The target, flagellar assembly factor FliW from Syntrophomonadaceae: MQLQTAILGEINIDENYIINFPEAIPGFPGENKFVLIPLDDNSPFYYLQSVKTKDLCLIVADPFTFFIDYEIDLDEESLQKLEIIDETTNFTLYCILTIPEDFKKTTANLLGPVIINWDKKIGLQFIAQNSDYTTKHFIFPPSKSENLTAAREGL

The starting binder, an antibody Fv: VH: QVQLLESGGGLVQPGGSLRLSCAASGFTFSNYAMSWVRQAPGKGLEWVSGIIYRVSRTYYADSVKGRFTISRDNSKNTLYLQMNSLRAEDTAVYYCARHSDPLDPKSPLDYWGQGTLVTVSS VL: QSVLTQPPSASGTPGQRVTISCSGSSSDVDLGSLSWYQQLPGTAPKLLIYKKLSRLSGVPDRFSGSKSGTSASLAISGLQSEDEADYYCSAGDSNENYRVFGGGTKLTVL

Co-folded model of the target and the binder:
Amino acid sequence: MQLQTAILGEINIDENYIINFPEAIPGFPGENKFVLIPLDDNSPFYYLQSVKTKDLCLIVADPFTFFIDYEIDLDEESLQKLEIIDETTNFTLYCILTIPEDFKKTTANLLGPVIINWDKKIGLQFIAQNSDYTTKHFIFPPSKSENLTAAREGL
Amino acid sequence: QVQLLESGGGLVQPGGSLRLSCAASGFTFSNYAMSWVRQAPGKGLEWVSGIIYRVSRTYYADSVKGRFTISRDNSKNTLYLQMNSLRAEDTAVYYCARHSDPLDPKSPLDYWGQGTLVTVSS
Amino acid sequence: QSVLTQPPSASGTPGQRVTISCSGSSSDVDLGSLSWYQQLPGTAPKLLIYKKLSRLSGVPDRFSGSKSGTSASLAISGLQSEDEADYYCSAGDSNENYRVFGGGTKLTVL
Repeated sequence: MQLQTAILGEINIDENYIINFPEAIPGFPGENKFVLIPLDDNSPFYYLQSVKTKDLCLIVADPFTFFIDYEIDLDEESLQKLEIIDETTNFTLYCILTIPEDFKKTTANLLGPVIINWDKKIGLQFIAQNSDYTTKHFIFPPSKSENLTAAREGL
Repeated sequence: QVQLLESGGGLVQPGGSLRLSCAASGFTFSNYAMSWVRQAPGKGLEWVSGIIYRVSRTYYADSVKGRFTISRDNSKNTLYLQMNSLRAEDTAVYYCARHSDPLDPKSPLDYWGQGTLVTVSS
Repeated sequence: QSVLTQPPSASGTPGQRVTISCSGSSSDVDLGSLSWYQQLPGTAPKLLIYKKLSRLSGVPDRFSGSKSGTSASLAISGLQSEDEADYYCSAGDSNENYRVFGGGTKLTVL
């Protein structure tokens, strides 16, 4: 099917990549369908593009690339909403990025990962209750006049 | 229940060719990245090749690059490995395996087949 | 030249806790993508540990993974005779689009 996007223009997508968010991501009411598109073949970054709204595109990343100790526990309510019911359920975590004008100050929301059940194509933003993580973890090293490498090159 | 079944292994002379097949069932095959992993007798696991659900993106270990070709037929739920210019060091059990993240060929391999033996010997 | 280093062997007695280490350079391997595999004698490998909820993995709770810096470990508590197997760590290569396996650790239950 064809999809209109502000970033990539008109693209053809396989309907199998449409992910349903029965509960919309906080801050985006009425946005219940997204497609996940790799930014680059060798990159941990992805576009999470709204199917309905061409100008709505979140940037998400594999949190384990930047935060090797990352660990989050899902509560029973979230497991039920994601339909994660046994050991065969395949799910993946992604963190939403906030990319300011200074790219070097990009942060990841580790408190509220997006979780995708690939077997059912269901997505949910899970918000941890008792976590030391925050919504703003820097993914690039502190700036001290160092040469900046692109985020995918720093993997 | 996810199942992967390899076939096409056997005895082949050095320089010969062989085509492995992996029949997939119990999941939507076209959604998942797939890999071949081999294990020489008495040795460890070695990743050989991977393919994302799109047939145009393929990845190879340096040891097989230029000699092996991974492909898939989503209409038949089948993964293939065409092995050309076979060498003695290619002797191994070849496993078909599924990646947990459909979009990431570096994601873990959550389901494995039982393997098929390839012996390259004169 | 990506390498994941494991001890070639480990041992313990039933009921003990054993750990198997896995180390690599962060410039060579993406330890964030690390997973553990169990291979029982004469069988295919099986995914044992990857950042899934332990209560949902189908893997006994006595298996656990941890990471610190450039290394990771697999811990097996309450060791049982059926745990005798080869154990492999695996991670994505930092520079290429492929997986790297450790050399494997043969676990013997005494």

The site on FliW combined a stretch of alternating acidic and hydrophobic residues, from Ile68 to Asp75, with a strand running from Phe91 to Tyr94 and a surface bearing Tyr17, Tyr46 and Trp118. Numbering is sequential along each chain and follows no antibody scheme. All structures and effects on binding were a model's plausible estimates, and none was measured. Each variant was compared with the parent sequence, meaning the best design up to that point.

Light-chain leucine 53 to histidine, with light-chain serine 94 to glycine, was predicted to give a poorer binder than the starting sequence. The substitutions made CDR-L2 more polar and removed a hydroxyl from CDR-L3. Neither antibody could be placed reliably on FliW, so no contacts explained the difference.

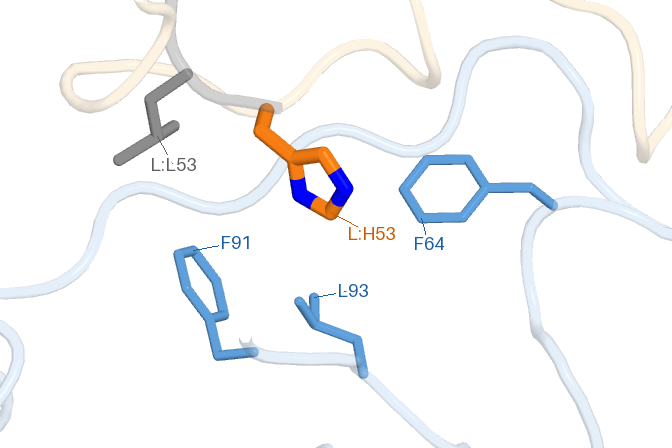
Light-chain leucine 53 (gray, overlaid on the new pose) to histidine (orange), with target Phe64, Phe91 and Leu93 (blue). Dashes in these pictures mark polar contacts in a single prediction; the discussion ignores those that don't recur across predictions.

With heavy-chain tyrosine 111 to asparagine and light-chain lysine 51 to tyrosine, predicted binding suffered. CDR-H3 lost an aromatic ring, while CDR-L2 gained one in place of a positive charge. The binding geometry remained uncertain, leaving the cause open, and the starting sequence was retained.

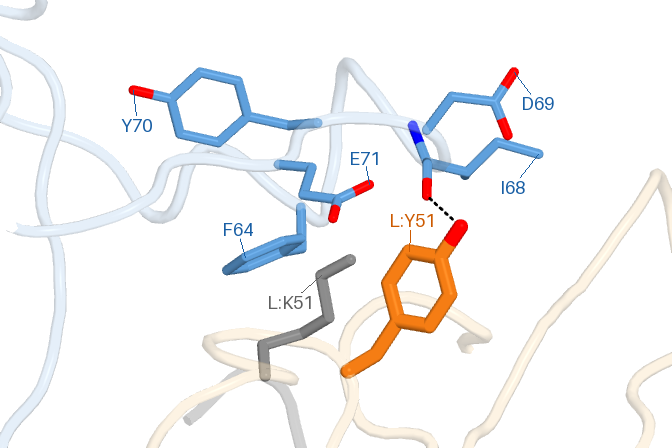
Light-chain lysine 51 to tyrosine, with target Phe64, Ile68, Tyr70 and Glu71.

Light-chain aspartate 30 to phenylalanine and light-chain leucine 53 to isoleucine rendered the antibody a stronger binder in the model. A well-defined complex now appeared. Light-chain Phe30, in CDR-L1, rested against target Phe66, and light-chain Ile53 settled among target Ile72, Leu74 and Phe91. Trading a charge for a ring plausibly suited the first surface, and isoleucine's branching near the backbone may have fitted the second better than leucine's shape did. Their contributions could not be separated, and both entered the parent sequence.

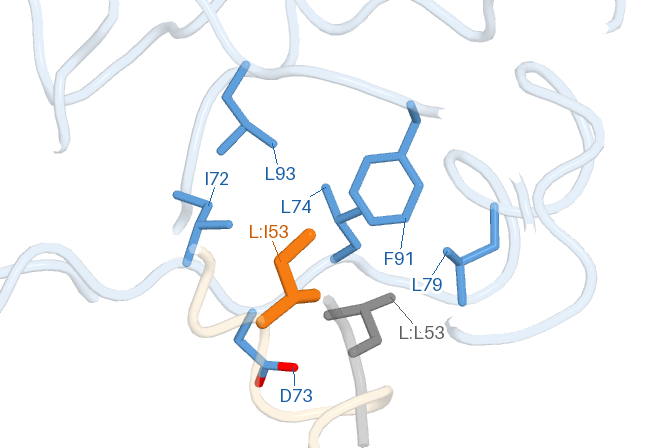
Light-chain leucine 53 to isoleucine, with target Ile72, Leu74, Phe91 and Leu93.

A variant carrying light-chain isoleucine 53 to tyrosine, arginine 55 to tryptophan and serine 94 to lysine was predicted to bind far more weakly than the parent sequence. In the parent, light-chain Arg55 formed a salt bridge with target Asp73 and a hydrogen bond to the backbone of target Leu74, whereas light-chain Ser94 made no lasting contact. The variant had no dependable placement. Tyrosine may have been too large for the hydrophobic cluster that held the isoleucine, and tryptophan could not have supplied the charge pair.

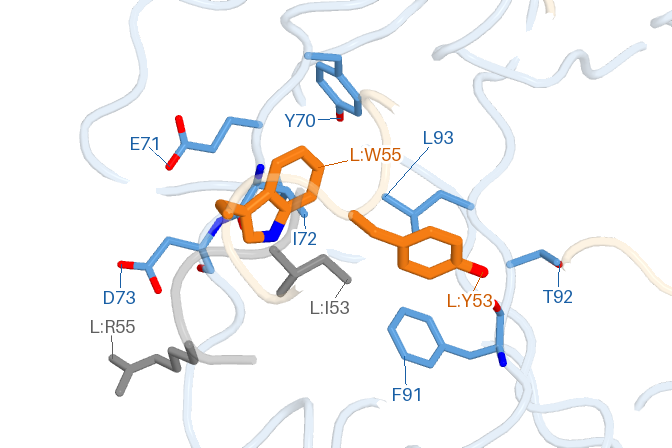
Light-chain isoleucine 53 to tyrosine and arginine 55 to tryptophan, overlaid on the earlier pose, with target Ile72, Asp73 and Phe91.

Against the parent sequence, heavy-chain threonine 28 to serine with light-chain leucine 56 to tyrosine was predicted to leave a much poorer binder. Heavy-chain Thr28 had no stable partner, but light-chain Leu56 lay against target Asp86 and Phe91. The complex became uncertain, and crowding by the larger ring in CDR-L2 seemed the likelier cause.

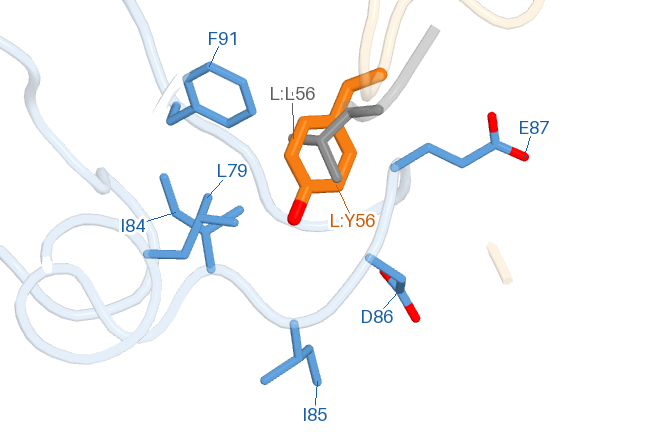
Light-chain leucine 56 to tyrosine, with target Leu79, Asp86, Glu87 and Phe91.

With light-chain tyrosine 50 to asparagine and lysine 52 to tyrosine, computed binding fell sharply. Light-chain Tyr50, a framework residue bordering CDR-L2, had hydrogen-bonded to target Asp62 and packed against target Phe64. Light-chain Lys52 had lain along target Glu71 and paired its backbone with that of target Ile72. No clear pose survived. Asparagine probably lacked the reach and surface of the ring, and losing a positive charge beside a glutamate may have added to the cost.

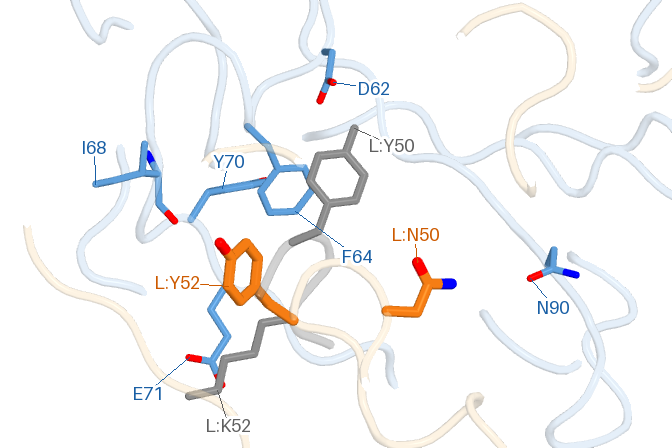
Light-chain lysine 52 to tyrosine and tyrosine 50 to asparagine, with target Asp62, Phe64 and Glu71.

Heavy-chain tyrosine 53 to isoleucine, heavy-chain aspartate 104 to valine and light-chain lysine 52 to asparagine made the antibody a far weaker predicted binder. Heavy-chain Tyr53, in CDR-H2, had leaned on target Tyr17, while heavy-chain Asp104 only grazed target Tyr46. The model again found no settled arrangement. Loss of the aromatic pairing, or of the lysine beside target Glu71, could have been responsible.

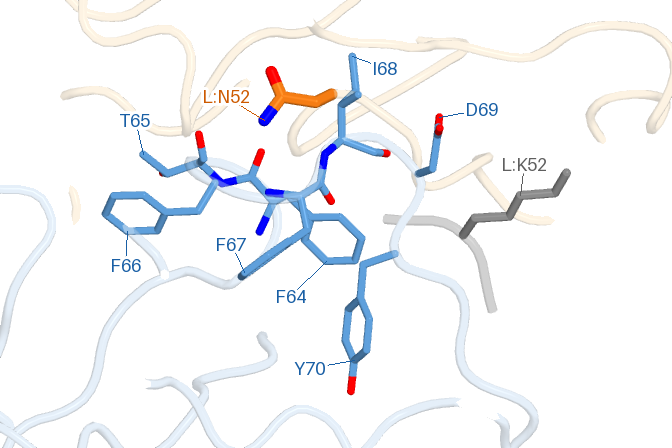
Light-chain lysine 52 to asparagine, overlaid on the earlier pose, with target Phe64, Ile68 and Tyr70.

The variant with heavy-chain histidine 99 to asparagine and light-chain arginine 55 to glycine was predicted to bind more tightly than the parent sequence. The contacts did not readily explain this. Neither residue at heavy-chain position 99 touched FliW consistently, and glycine gave up both the salt bridge to target Asp73 and the hydrogen bond to target Leu74. Nearby, light-chain Leu56 gained a contact with target Glu87. An indirect effect on loop shape was possible, and both substitutions were carried forward.

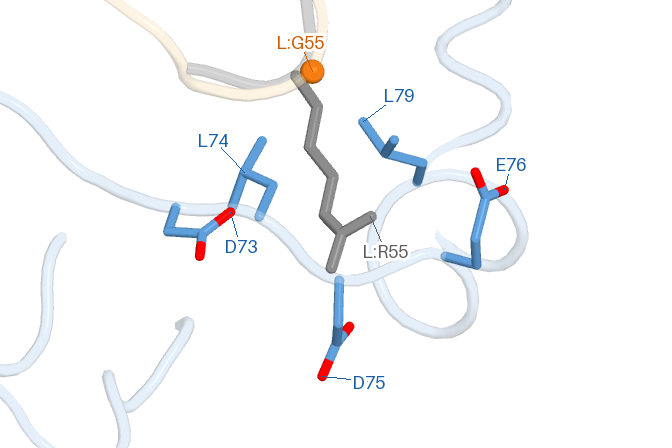
Light-chain arginine 55 to glycine, with target Asp73, Leu74 and Asp75.

Heavy-chain leucine 103 to tyrosine, with light-chain phenylalanine 30 to leucine and leucine 31 to threonine, was expected to leave a much poorer binder than the new parent sequence. Heavy-chain Leu103, in CDR-H3, had nestled among target Tyr17, Leu36 and Tyr46. Light-chain Phe30 by then lay against target Pro44 and Phe45, and light-chain Leu31 just brushed target Thr65. The variant could not be positioned with confidence, perhaps because one hydrophobic contact was overfilled while another lost its ring.

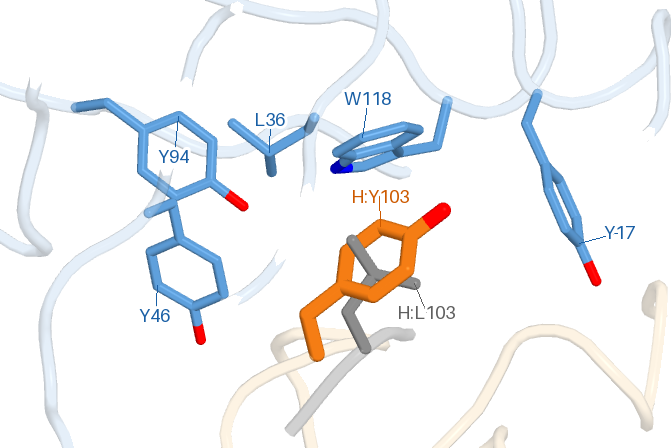
Heavy-chain leucine 103 to tyrosine, with target Tyr17, Leu36, Tyr46 and Trp118.

With heavy-chain aspartate 101 to threonine, light-chain tyrosine 50 to methionine and light-chain serine 57 to proline, modelled binding declined. The threonine touched target Thr92 but lacked the aspartate's hydrogen bond to target Tyr94. The methionine kept neither of the tyrosine's contacts with target Asp62 and Phe64. The proline met target Asp86, where serine had skimmed target Glu87. The antibody also shifted, gaining a backbone bond to target Leu74 and losing one to target Phe91. The new packing apparently did not repay the lost side-chain hydrogen bonds.

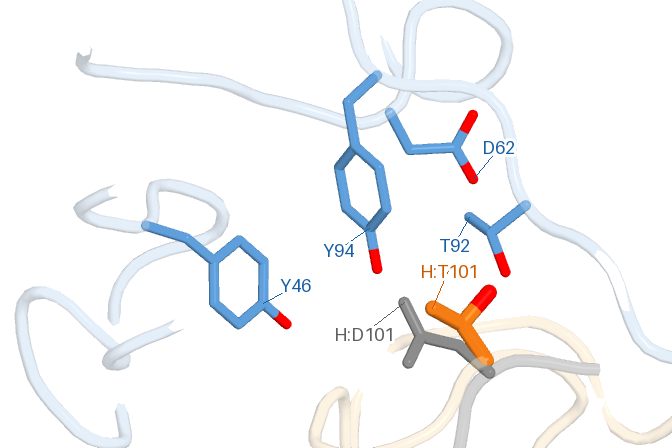
Heavy-chain aspartate 101 to threonine, with target Tyr46, Thr92 and Tyr94.

Heavy-chain tyrosine 32 to serine, heavy-chain lysine 106 to arginine and light-chain glycine 55 to arginine rendered the antibody a far stronger predicted binder. The restored light-chain Arg55 regained its salt bridge to target Asp73 and its hydrogen bond to the Leu74 backbone, and lay along target Leu74, Asp75 and Leu79. Heavy-chain Arg106 bonded to the backbone of target Asp41 and packed against Asn42, both of which lysine had scarcely reached. Arginine's length and multiple hydrogen-bond donors plausibly suited these acidic loops.

In CDR-H1, heavy-chain Ser32 gave up the tyrosine's hydrogen bond to target Asn90, while heavy-chain Thr28 gained one to the backbone of target Asp119. Heavy-chain Tyr53 likewise reached the backbone of target Asn16, although a few packing contacts disappeared elsewhere. No single substitution could be credited, and all three joined the parent sequence.

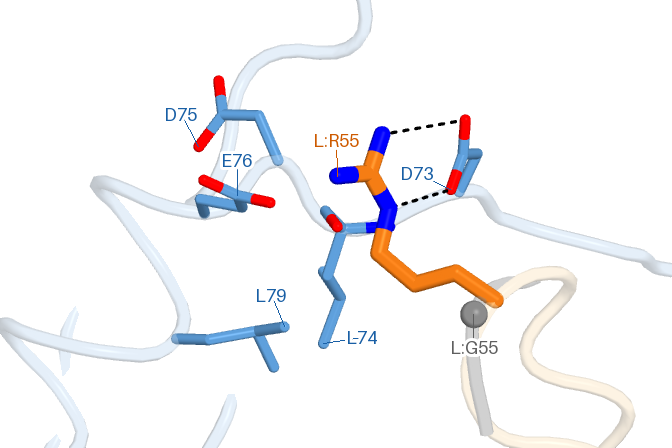
Light-chain glycine 55 to arginine, with target Asp73, Leu74, Asp75 and Leu79.

The variant with heavy-chain phenylalanine 27 to isoleucine and leucine 103 to asparagine was predicted to bind about as well as the parent sequence. Heavy-chain Phe27 had only a glancing contact with target Asp119 to lose. Heavy-chain Asn103 no longer touched target Leu36, but stayed against target Tyr46 and Trp118 and bonded to Tyr46 through its own backbone. This exchange suggested that the position tolerated a polar residue of similar size. The substitutions were not retained.

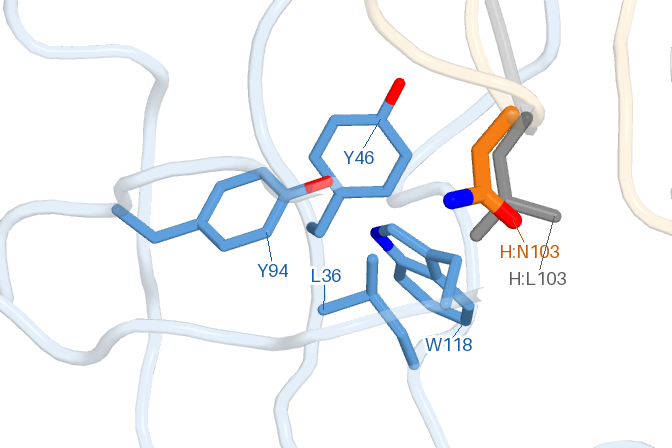
Heavy-chain leucine 103 to asparagine, with target Leu36, Tyr46 and Trp118.

Against the parent sequence, heavy-chain asparagine 31 to phenylalanine with light-chain leucine 34 to tyrosine was predicted to give a far poorer binder. The asparagine had hydrogen-bonded to the backbone of target Trp118. Phenylalanine instead packed against target Asn16, Tyr17 and Lys121, with its backbone bonded to target Asn90. Light-chain position 34 touched target Ile68 either way. Despite some gains elsewhere, heavy-chain Tyr53 lost its hold on target Asn16 and Trp118, and light-chain Tyr50 lost its bond to target Asp62. The added bulk may have displaced these neighbours.

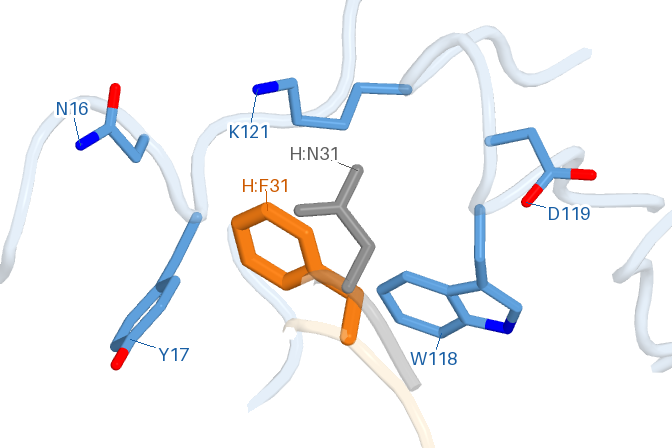
Heavy-chain asparagine 31 to phenylalanine, with target Asn16, Tyr17, Trp118 and Lys121.

With light-chain tyrosine 50 to valine and serine 54 to tryptophan, predicted binding suffered badly. Valine held neither target Asp62 nor Phe64. Light-chain Ser54 had hydrogen-bonded to target Glu71 and paired backbone to backbone with target Ile72, whereas tryptophan made only faint contact with target Ile72 and Asp73. A small side chain probably let the two backbones approach closely, though the loss of the tyrosine could also have accounted for the drop.

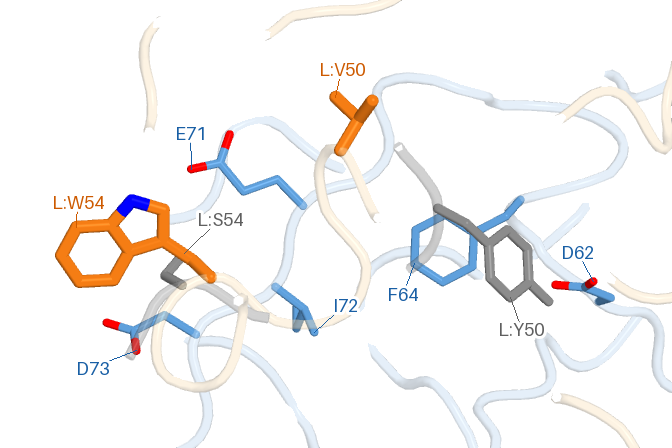
Light-chain serine 54 to tryptophan and tyrosine 50 to valine, with target Asp62, Phe64, Glu71 and Ile72.

Heavy-chain asparagine 31 to serine and light-chain arginine 55 to leucine made the antibody a weaker binder in the model. Serine preserved the hydrogen bond to the backbone of target Trp118. Leucine still packed against target Leu74 and Leu79 but made neither of the arginine's polar contacts. Their loss was the likelier explanation, even though light-chain Ser54 picked up a hydrogen bond to target Asp73.

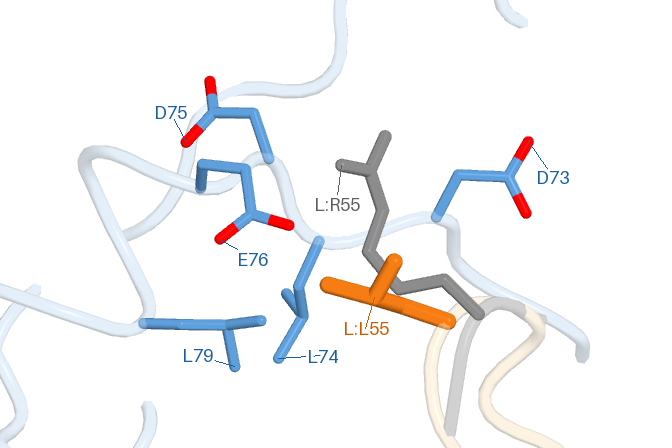
Light-chain arginine 55 to leucine, with target Asp73, Leu74 and Leu79.

The best design overall was predicted to bind far better than the start, through a well-defined interface. It carried heavy-chain Ser32, Asn99 and Arg106 and light-chain Phe30 and Ile53, with the original light-chain Arg55 back in place.

Its sequence: VH: QVQLLESGGGLVQPGGSLRLSCAASGFTFSNSAMSWVRQAPGKGLEWVSGIIYRVSRTYYADSVKGRFTISRDNSKNTLYLQMNSLRAEDTAVYYCARNSDPLDPRSPLDYWGQGTLVTVSS VL: QSVLTQPPSASGTPGQRVTISCSGSSSDVFLGSLSWYQQLPGTAPKLLIYKKISRLSGVPDRFSGSKSGTSASLAISGLQSEDEADYYCSAGDSNENYRVFGGGTKLTVL

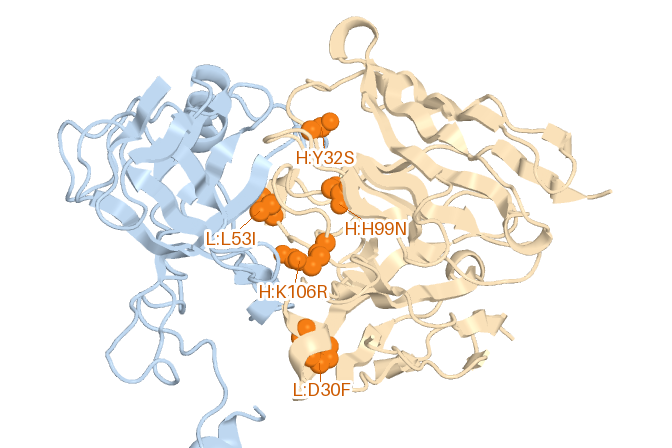
The whole final complex, with FliW in pale blue, the antibody in pale orange and side chains that differ from the start as orange spheres.

The predictions favored an interface built around CDR-L2, with its backbone paired to target Ile72. On the light chain, this meant aliphatic Ile53 and Leu56 against the hydrophobic patch around target Phe91, positive Lys52 and Arg55 facing target Glu71 and Asp73, and a small polar Ser54. Arginine was the best-supported choice at light-chain position 55, although one variant improved without it. Light-chain Tyr50 offered a ring to target Phe64 and a hydroxyl to target Asp62, and every variant that replaced it fared worse.

On the heavy chain, the predictions favored hydrogen-bonding side chains at positions 31, 101 and 106, directed respectively at the target's Trp118 backbone, its Tyr46 and Tyr94, and its Asp41 backbone. They also favored keeping heavy-chain Tyr53 against target Tyr17 and a medium-sized residue at heavy-chain position 103. They argued against trading polar contacts for packing alone, and against large aromatic rings at light-chain positions 51 to 56 or heavy-chain positions 31 and 103. Because every variant combined substitutions, each of these preferences remained an inference.